Biochemist: Which surface of the target does this nanobody cover? The target is an antibiotic biosynthesis monooxygenase from Bacteroidota, and these are the sequences.

Target: MEKEVIVKWTIKETETAEILKLLPALAEATKKEPGNVYYAIYQSETNPHELILHERYTDAQAQEDHKNSAHYQAIVAGKIIPHLEAREVYVVKQLF

Starting nanobody: QVQLQESGGGLVQAGGSLRLSCAASGRTSGITAMGWFRQAPGKEREFVATVFWGSGFIVYADFVKGRFTLSRDNAKNMVYLQMNSLKPEDTAVYYCGAWRQGGLGSTERVQRYWGQGTQVTVSS

In silico complex, binder last:
Amino acid sequence: MEKEVIVKWTIKETETAEILKLLPALAEATKKEPGNVYYAIYQSETNPHELILHERYTDAQAQEDHKNSAHYQAIVAGKIIPHLEAREVYVVKQLF
Amino acid sequence: QVQLQESGGGLVQAGGSLRLSCAASGRTSGITAMGWFRQAPGKEREFVATVFWGSGFIVYADFVKGRFTLSRDNAKNMVYLQMNSLKPEDTAVYYCGAWRQGGLGSTERVQRYWGQGTQVTVSS
């Protein structure tokens, strides 16, 4: 069963510029994962410190593989999460 | 299967330097990243530095603050961690990690490999 998540990152204002520099490498590596179906990162047009991620994986194991990946461990866990004011995760299922 | 062999750990005084090496062997085609993590007693394994093989892009943990430099030798499938200005809080087992996956269109899963670790001890 596919796994789909919508994630909102609220970044500490002083850290946003540096975090944005990491996103191209994160997205490129994630899209090369065999189990990644979709991966997109959006920035709010009204608040530059807010990002939305839309992620879809072929199954639960594919999502776990993503969490164990070099780019997740180094970039997401290692550099981004420590500089978030908030992180909201919505596990979702596509209805239409 | 990828095998990782770390070397270069040891005991050093605060302010000193060490150079860690990691050699990858086995199924090394398809390695997409290599890097270093560390684990102090009673703590979780912590990211130190990673290089992404295709781009050469390098990411360092915040605590590194320019004291460590990751480099690689592409021909030998080796990565090195030059650690300068070492502090007692850098004391840990340092693990080499490697990530591998198949090429475009492959169904091969992303695989993560660890070495056995090398001890770094920094005395005050």

Structural biologist: A mostly helical face, centred on the target's stretch from Gln61 to Lys79 and extending to the region from Leu22 to Pro34. The binder meets it mainly with CDR2, CDR3 and some framework residues, numbered here sequentially rather than by an antibody scheme. All structures and effects on binding are computed, not measured.

Biochemist: The binder's Phe52, in CDR2, rests against the target's Ala70, His71 and Ile75. Is the predicted effect of F52T on affinity positive, negative or null?

Structural biologist: Strongly negative. This design cannot be placed reliably on the target. Threonine is probably too small and polar to cover that largely hydrophobic patch.

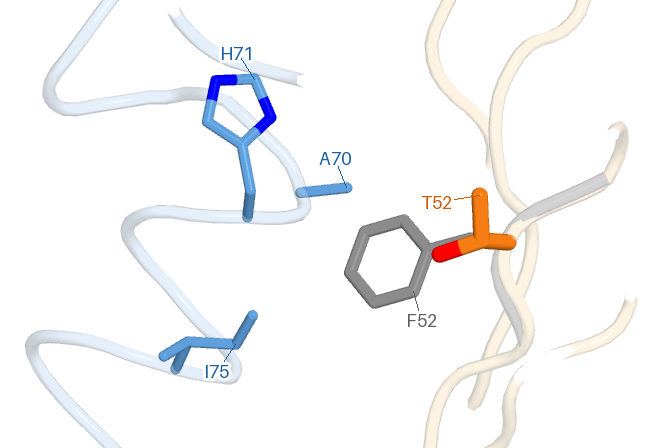
F52T laid onto the earlier design's pose, with the old side chain gray, the new one orange, and the target's Ala70, His71 and Ile75 blue. Throughout, dashed lines are the polar contacts of just the one model drawn; the text goes by what most predictions agree on, which may be fewer bonds.

Biochemist: Gly54, also in CDR2, has no lasting contact with the target. What happens to affinity with G54D?

Structural biologist: Predicted affinity rises. Asp54 forms a salt bridge with the target's Lys32, and negative charge near that lysine plausibly helps. This design becomes the current lead, and we build on it.

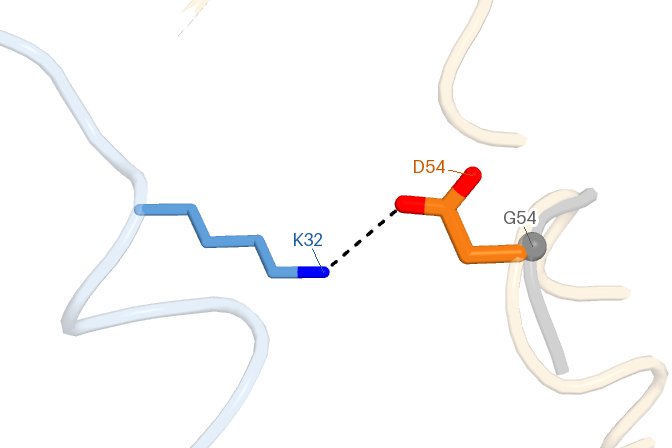
G54D beside the target's Lys32.

Biochemist: Does F52G, at the binder's contact with Ala70, His71 and Ile75, strengthen or weaken the complex?

Structural biologist: It weakens the modelled complex severely, leaving no dependable binding arrangement. Glycine presumably leaves a cavity where the ring sat.

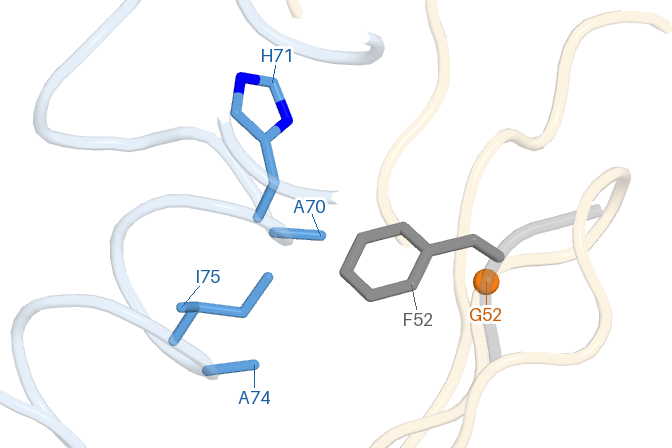
F52G with the target's Ala70, His71, Ala74 and Ile75.

Biochemist: Glu108, in CDR3, only grazes the target's Pro34. Does E108F do anything to binding at all?

Structural biologist: Yes, it is predicted to weaken it. Phenylalanine also just grazes Pro34, so the contacts don't explain the loss.

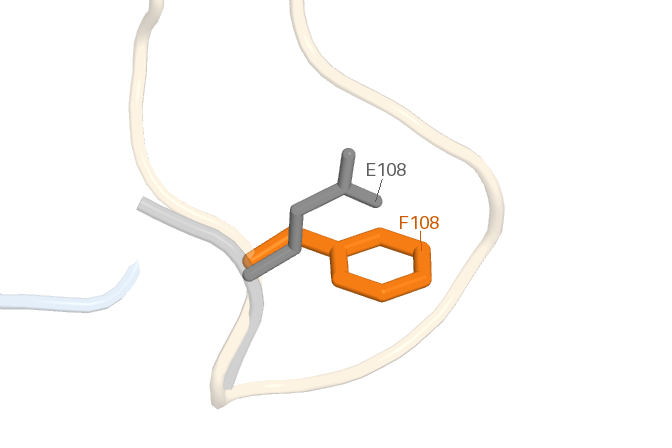
E108F, with no target residue close enough to be drawn.

Biochemist: Gln101, in CDR3, hydrogen-bonds to the backbone of the target's Lys32. Is the effect of Q101K positive, negative or null?

Structural biologist: Negative, by prediction. Lys101 finds no stable partner, and the binder's Phe52 loses touch with Ile75. Glutamine's neutral amide seems better suited to that backbone.

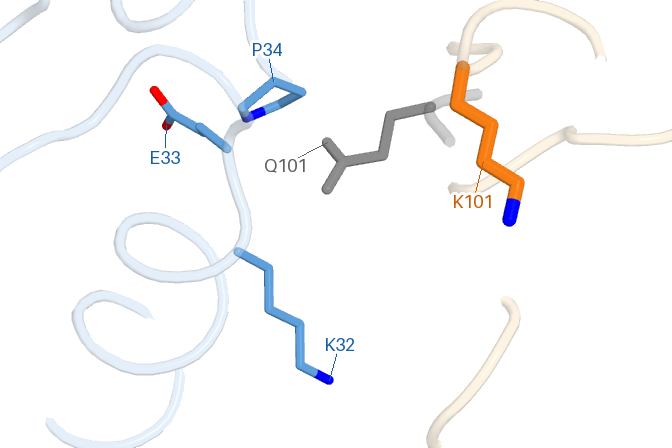
Q101K near the target's Lys32, Glu33 and Pro34.

Biochemist: In the current lead, Val59 of CDR2 lies against the target's Ala74 and Lys79. What happens to affinity with V59A?

Structural biologist: Computed affinity falls. Alanine hardly reaches Ala74 and loses Lys79, although the binder's Phe47 now meets that lysine. A lone methyl probably underfills the space.

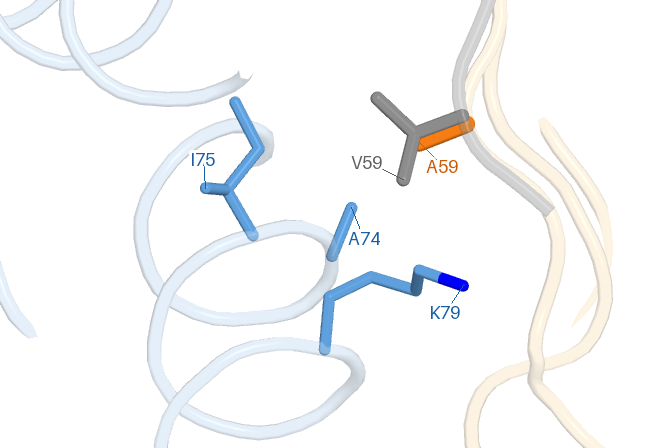
V59A with the target's Ala74, Ile75 and Lys79.

Biochemist: Trp99, in CDR3, covers the target's Ser69 and Ala70 and hydrogen-bonds to the backbone of Asn68. Does W99Y strengthen or weaken the complex?

Structural biologist: It is predicted to weaken it. Tyrosine still covers Ser69 and Ala70, and the binder's Val110 gains contact with Asp65, but the hydrogen bond disappears. The indole NH is likely placed where tyrosine's hydroxyl cannot stand in for it.

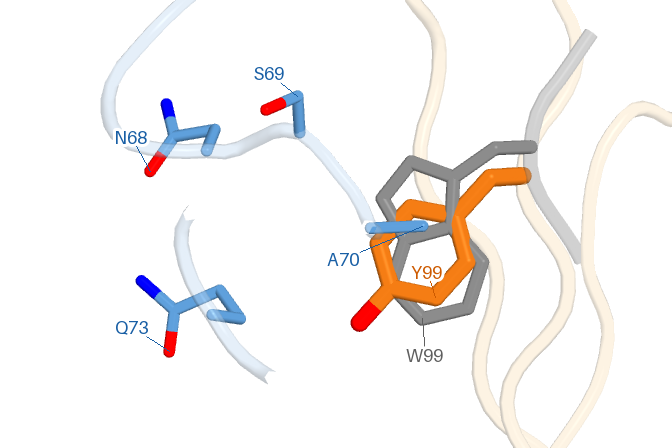
W99Y with the target's Asn68, Ser69, Ala70 and Gln73.

Biochemist: The binder's Asp54 pairs with the target's Lys32. Does D54E do anything to binding?

Structural biologist: Not really, it's about neutral in the prediction, so we keep aspartate. Glu54 holds no steady contact, while the binder's Val110 picks up Ser69. Perhaps nearby negative charge matters more than a fixed salt bridge, or the new contact compensates.

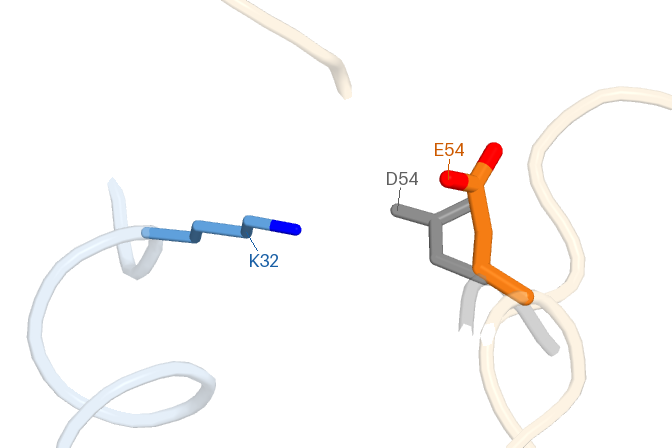
D54E near the target's Lys32.

Biochemist: Arg112, in CDR3, leans on the target's Asn68. Is the effect of R112L positive, negative or null?

Structural biologist: The predicted effect is negative. Leucine only brushes Asn68, though the binder's Val110 gains contact with Asp65. Arginine's length and polar tip probably suit this polar spot better.

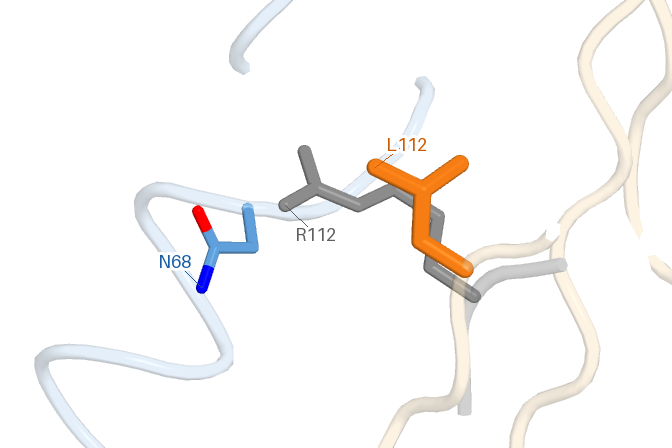
R112L beside the target's Asn68.

Biochemist: What happens to affinity when W99M replaces the binder's indole at Asn68, Ser69 and Ala70?

Structural biologist: Predicted affinity falls steeply, and the design has no trustworthy placement. Methionine offers neither a flat ring nor a hydrogen-bond donor, which may be why it fares worse than tyrosine.

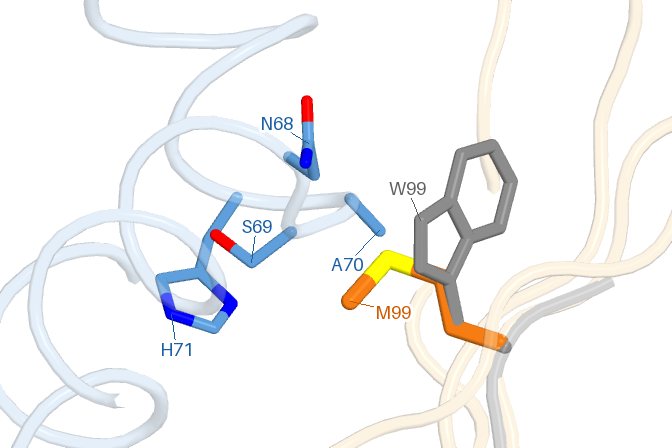
W99M laid onto the earlier design's pose, with the target's Asn68, Ser69, Ala70 and His71.

Biochemist: Arg109, in CDR3, touches the target's Gln61 and forms a salt bridge with Asp65. Does R109L strengthen or weaken the complex?

Structural biologist: It weakens the modelled complex. Leucine contacts the target's Pro34 instead, apparently a poor exchange for the charge pair.

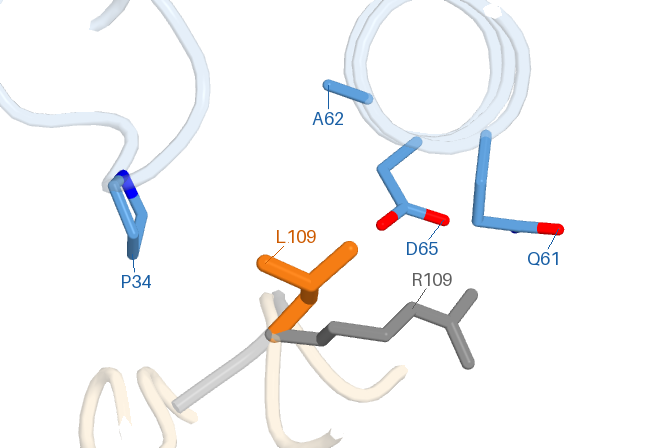
R109L with the target's Pro34, Gln61, Ala62 and Asp65.

Biochemist: Back to the binder's Phe52, against Ala70, His71 and Ile75. Does F52V do anything to binding?

Structural biologist: Yes, it greatly weakens predicted binding, and no convincing complex emerges. Valine is nonpolar but threonine-sized, which suggests that hydrophobicity needs enough bulk behind it.

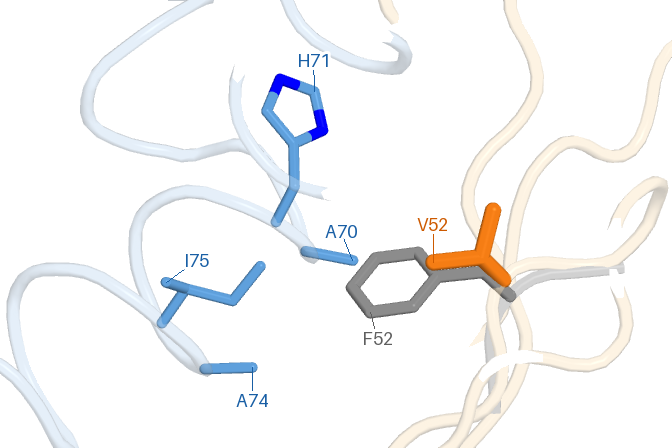
F52V with the target's Ala70, His71, Ala74 and Ile75.

Biochemist: And V59I, where the binder's valine meets Ala74 and Lys79: positive, negative or null?

Structural biologist: Negative, as computed. Isoleucine keeps Lys79 and touches Ile75 in place of Ala74, while the binder's Phe52 loses Ile75. The extra carbon may crowd that neighbour. With alanine also worse, valine looks like the best fit of those tried.

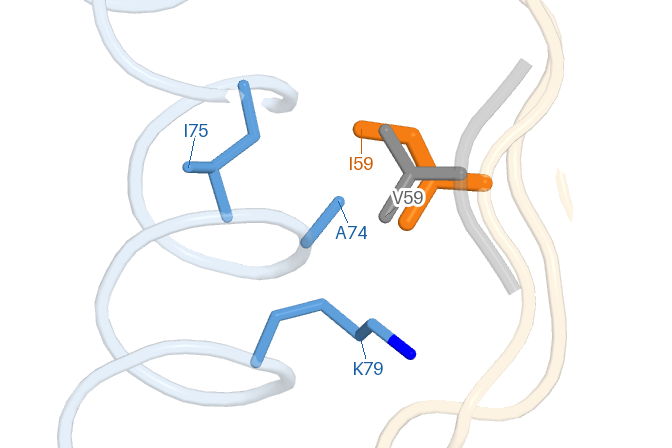
V59I with the target's Ala74, Ile75 and Lys79.

Biochemist: What happens to affinity with F52I, again replacing the binder's ring at Ala70, His71 and Ile75?

Structural biologist: Predicted affinity holds roughly steady, and the current lead stays. Ile52 retains only His71, and the interface rearranges. The binder's Gln101 trades its hydrogen bond for contact with Pro34, and its Val110 gains Asp65 and Asn68. Its Phe37 loses Gln73 and its Arg112 loses Asn68. Isoleucine may have just enough bulk, so a ring seems dispensable.

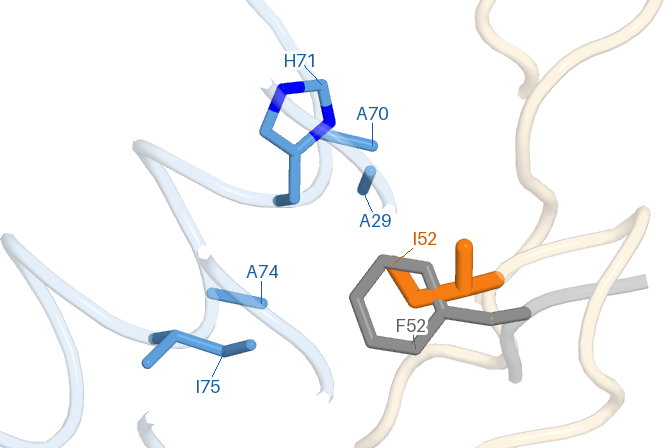
F52I with the target's Ala29, Ala70, His71, Ala74 and Ile75.

Biochemist: Does R109I, at the binder's link to Gln61 and Asp65, strengthen or weaken the complex?

Structural biologist: It is predicted to weaken it drastically, with no reliable docking. Like leucine, isoleucine cannot pair with Asp65. Its branching next to the backbone might also strain the loop.

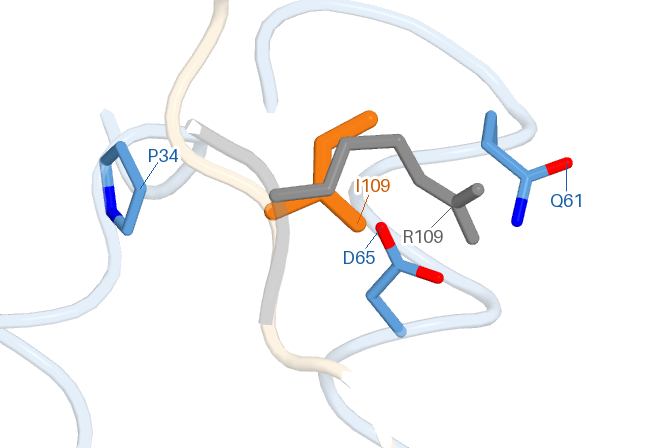
R109I with the target's Pro34, Gln61 and Asp65.

Biochemist: Val110, in CDR3, sits against the target's Glu33. Does V110I do anything to binding?

Structural biologist: Yes, it strengthens predicted binding, and this design becomes the current lead, retaining Asp54. Ile110 has the same partner, Glu33. The added carbon may fill the space more snugly, but the contacts alone don't establish why.

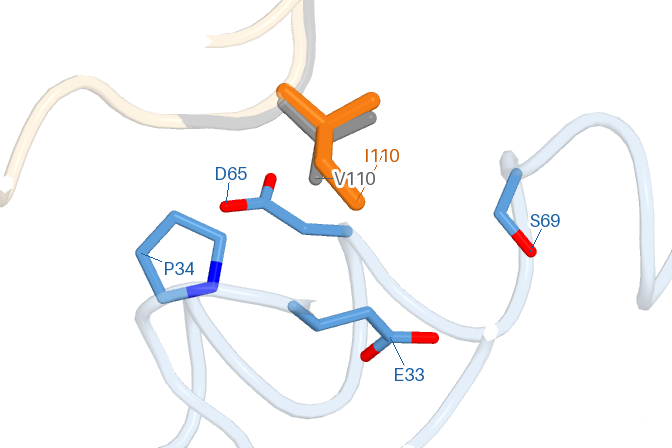
V110I with the target's Glu33, Pro34, Asp65 and Ser69.

Biochemist: The binder's Gln101 still hydrogen-bonds to the backbone of Lys32. Is the effect of Q101F positive, negative or null?

Structural biologist: Strongly negative in the prediction. The ring lies along the target's Lys32, Glu33 and Pro34 but cannot make that hydrogen bond. As with lysine, losing it is a likely cause, and the bulk may add to the cost.

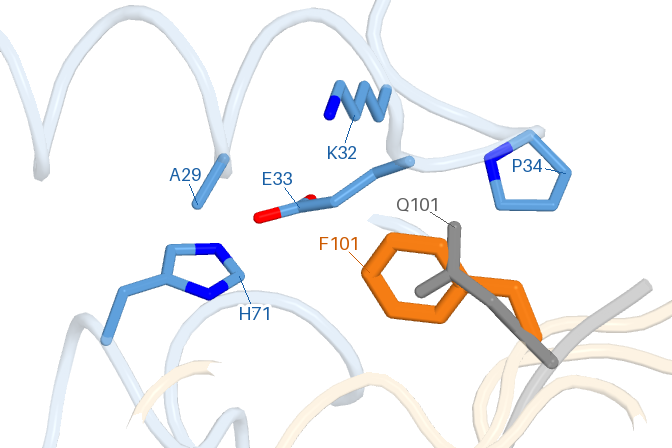
Q101F with the target's Ala29, Lys32, Glu33, Pro34 and His71.

Biochemist: Ala33, in CDR1, makes only glancing contact with the target's Ala70. What happens to affinity with A33G?

Structural biologist: Computed affinity falls sharply. Glycine has no persistent target contact, but losing so faint a touch hardly explains the drop. The methyl may support the binder's own loop conformation.

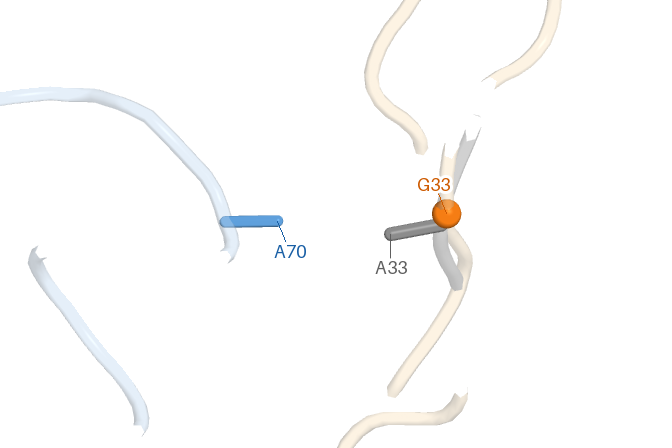
A33G near the target's Ala70.

Biochemist: Which design is best overall?

Structural biologist: The one carrying G54D and V110I. It is predicted to bind far better than the start, with a confidently modelled interface.

Final nanobody: QVQLQESGGGLVQAGGSLRLSCAASGRTSGITAMGWFRQAPGKEREFVATVFWDSGFIVYADFVKGRFTLSRDNAKNMVYLQMNSLKPEDTAVYYCGAWRQGGLGSTERIQRYWGQGTQVTVSS

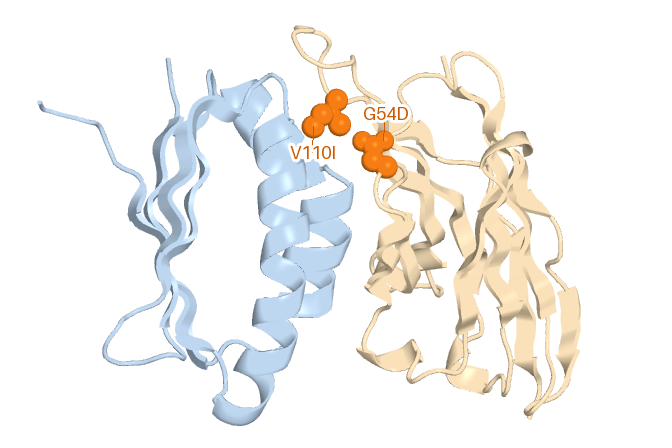
The whole final complex, with the target pale blue, the binder pale orange and the side chains that differ from the start as orange spheres.

Biochemist: So what does this target want from a binder?

Structural biologist: The predictions favor close hydrophobic packing bordered by specific polar contacts. Binder position 52 needs a sizeable nonpolar side chain, phenylalanine or isoleucine, at the target's His71 patch. Valine suits 59, beside Ala74, Ile75 and Lys79, and tryptophan suits 99, covering Ser69 and Ala70 while bonding to Asn68's backbone.

Around these, they favor an acidic residue at 54 near the target's Lys32, glutamine at 101 for that lysine's backbone, and isoleucine at 110 against Glu33. Arginine is preferred at 109, where it finally pairs with both Asp59 and Asp65, and at 112 against Asn68. The binder's Phe37, Phe47, Phe57, Tyr60 and Asp62 also make contacts, but their importance is untested.

The predictions argue against small residues at 52, resizing 59, replacing the indole at 99, lysine at 101, glycine at 33, and hydrophobic substitutions like those tried at 101, 108, 109 and 112.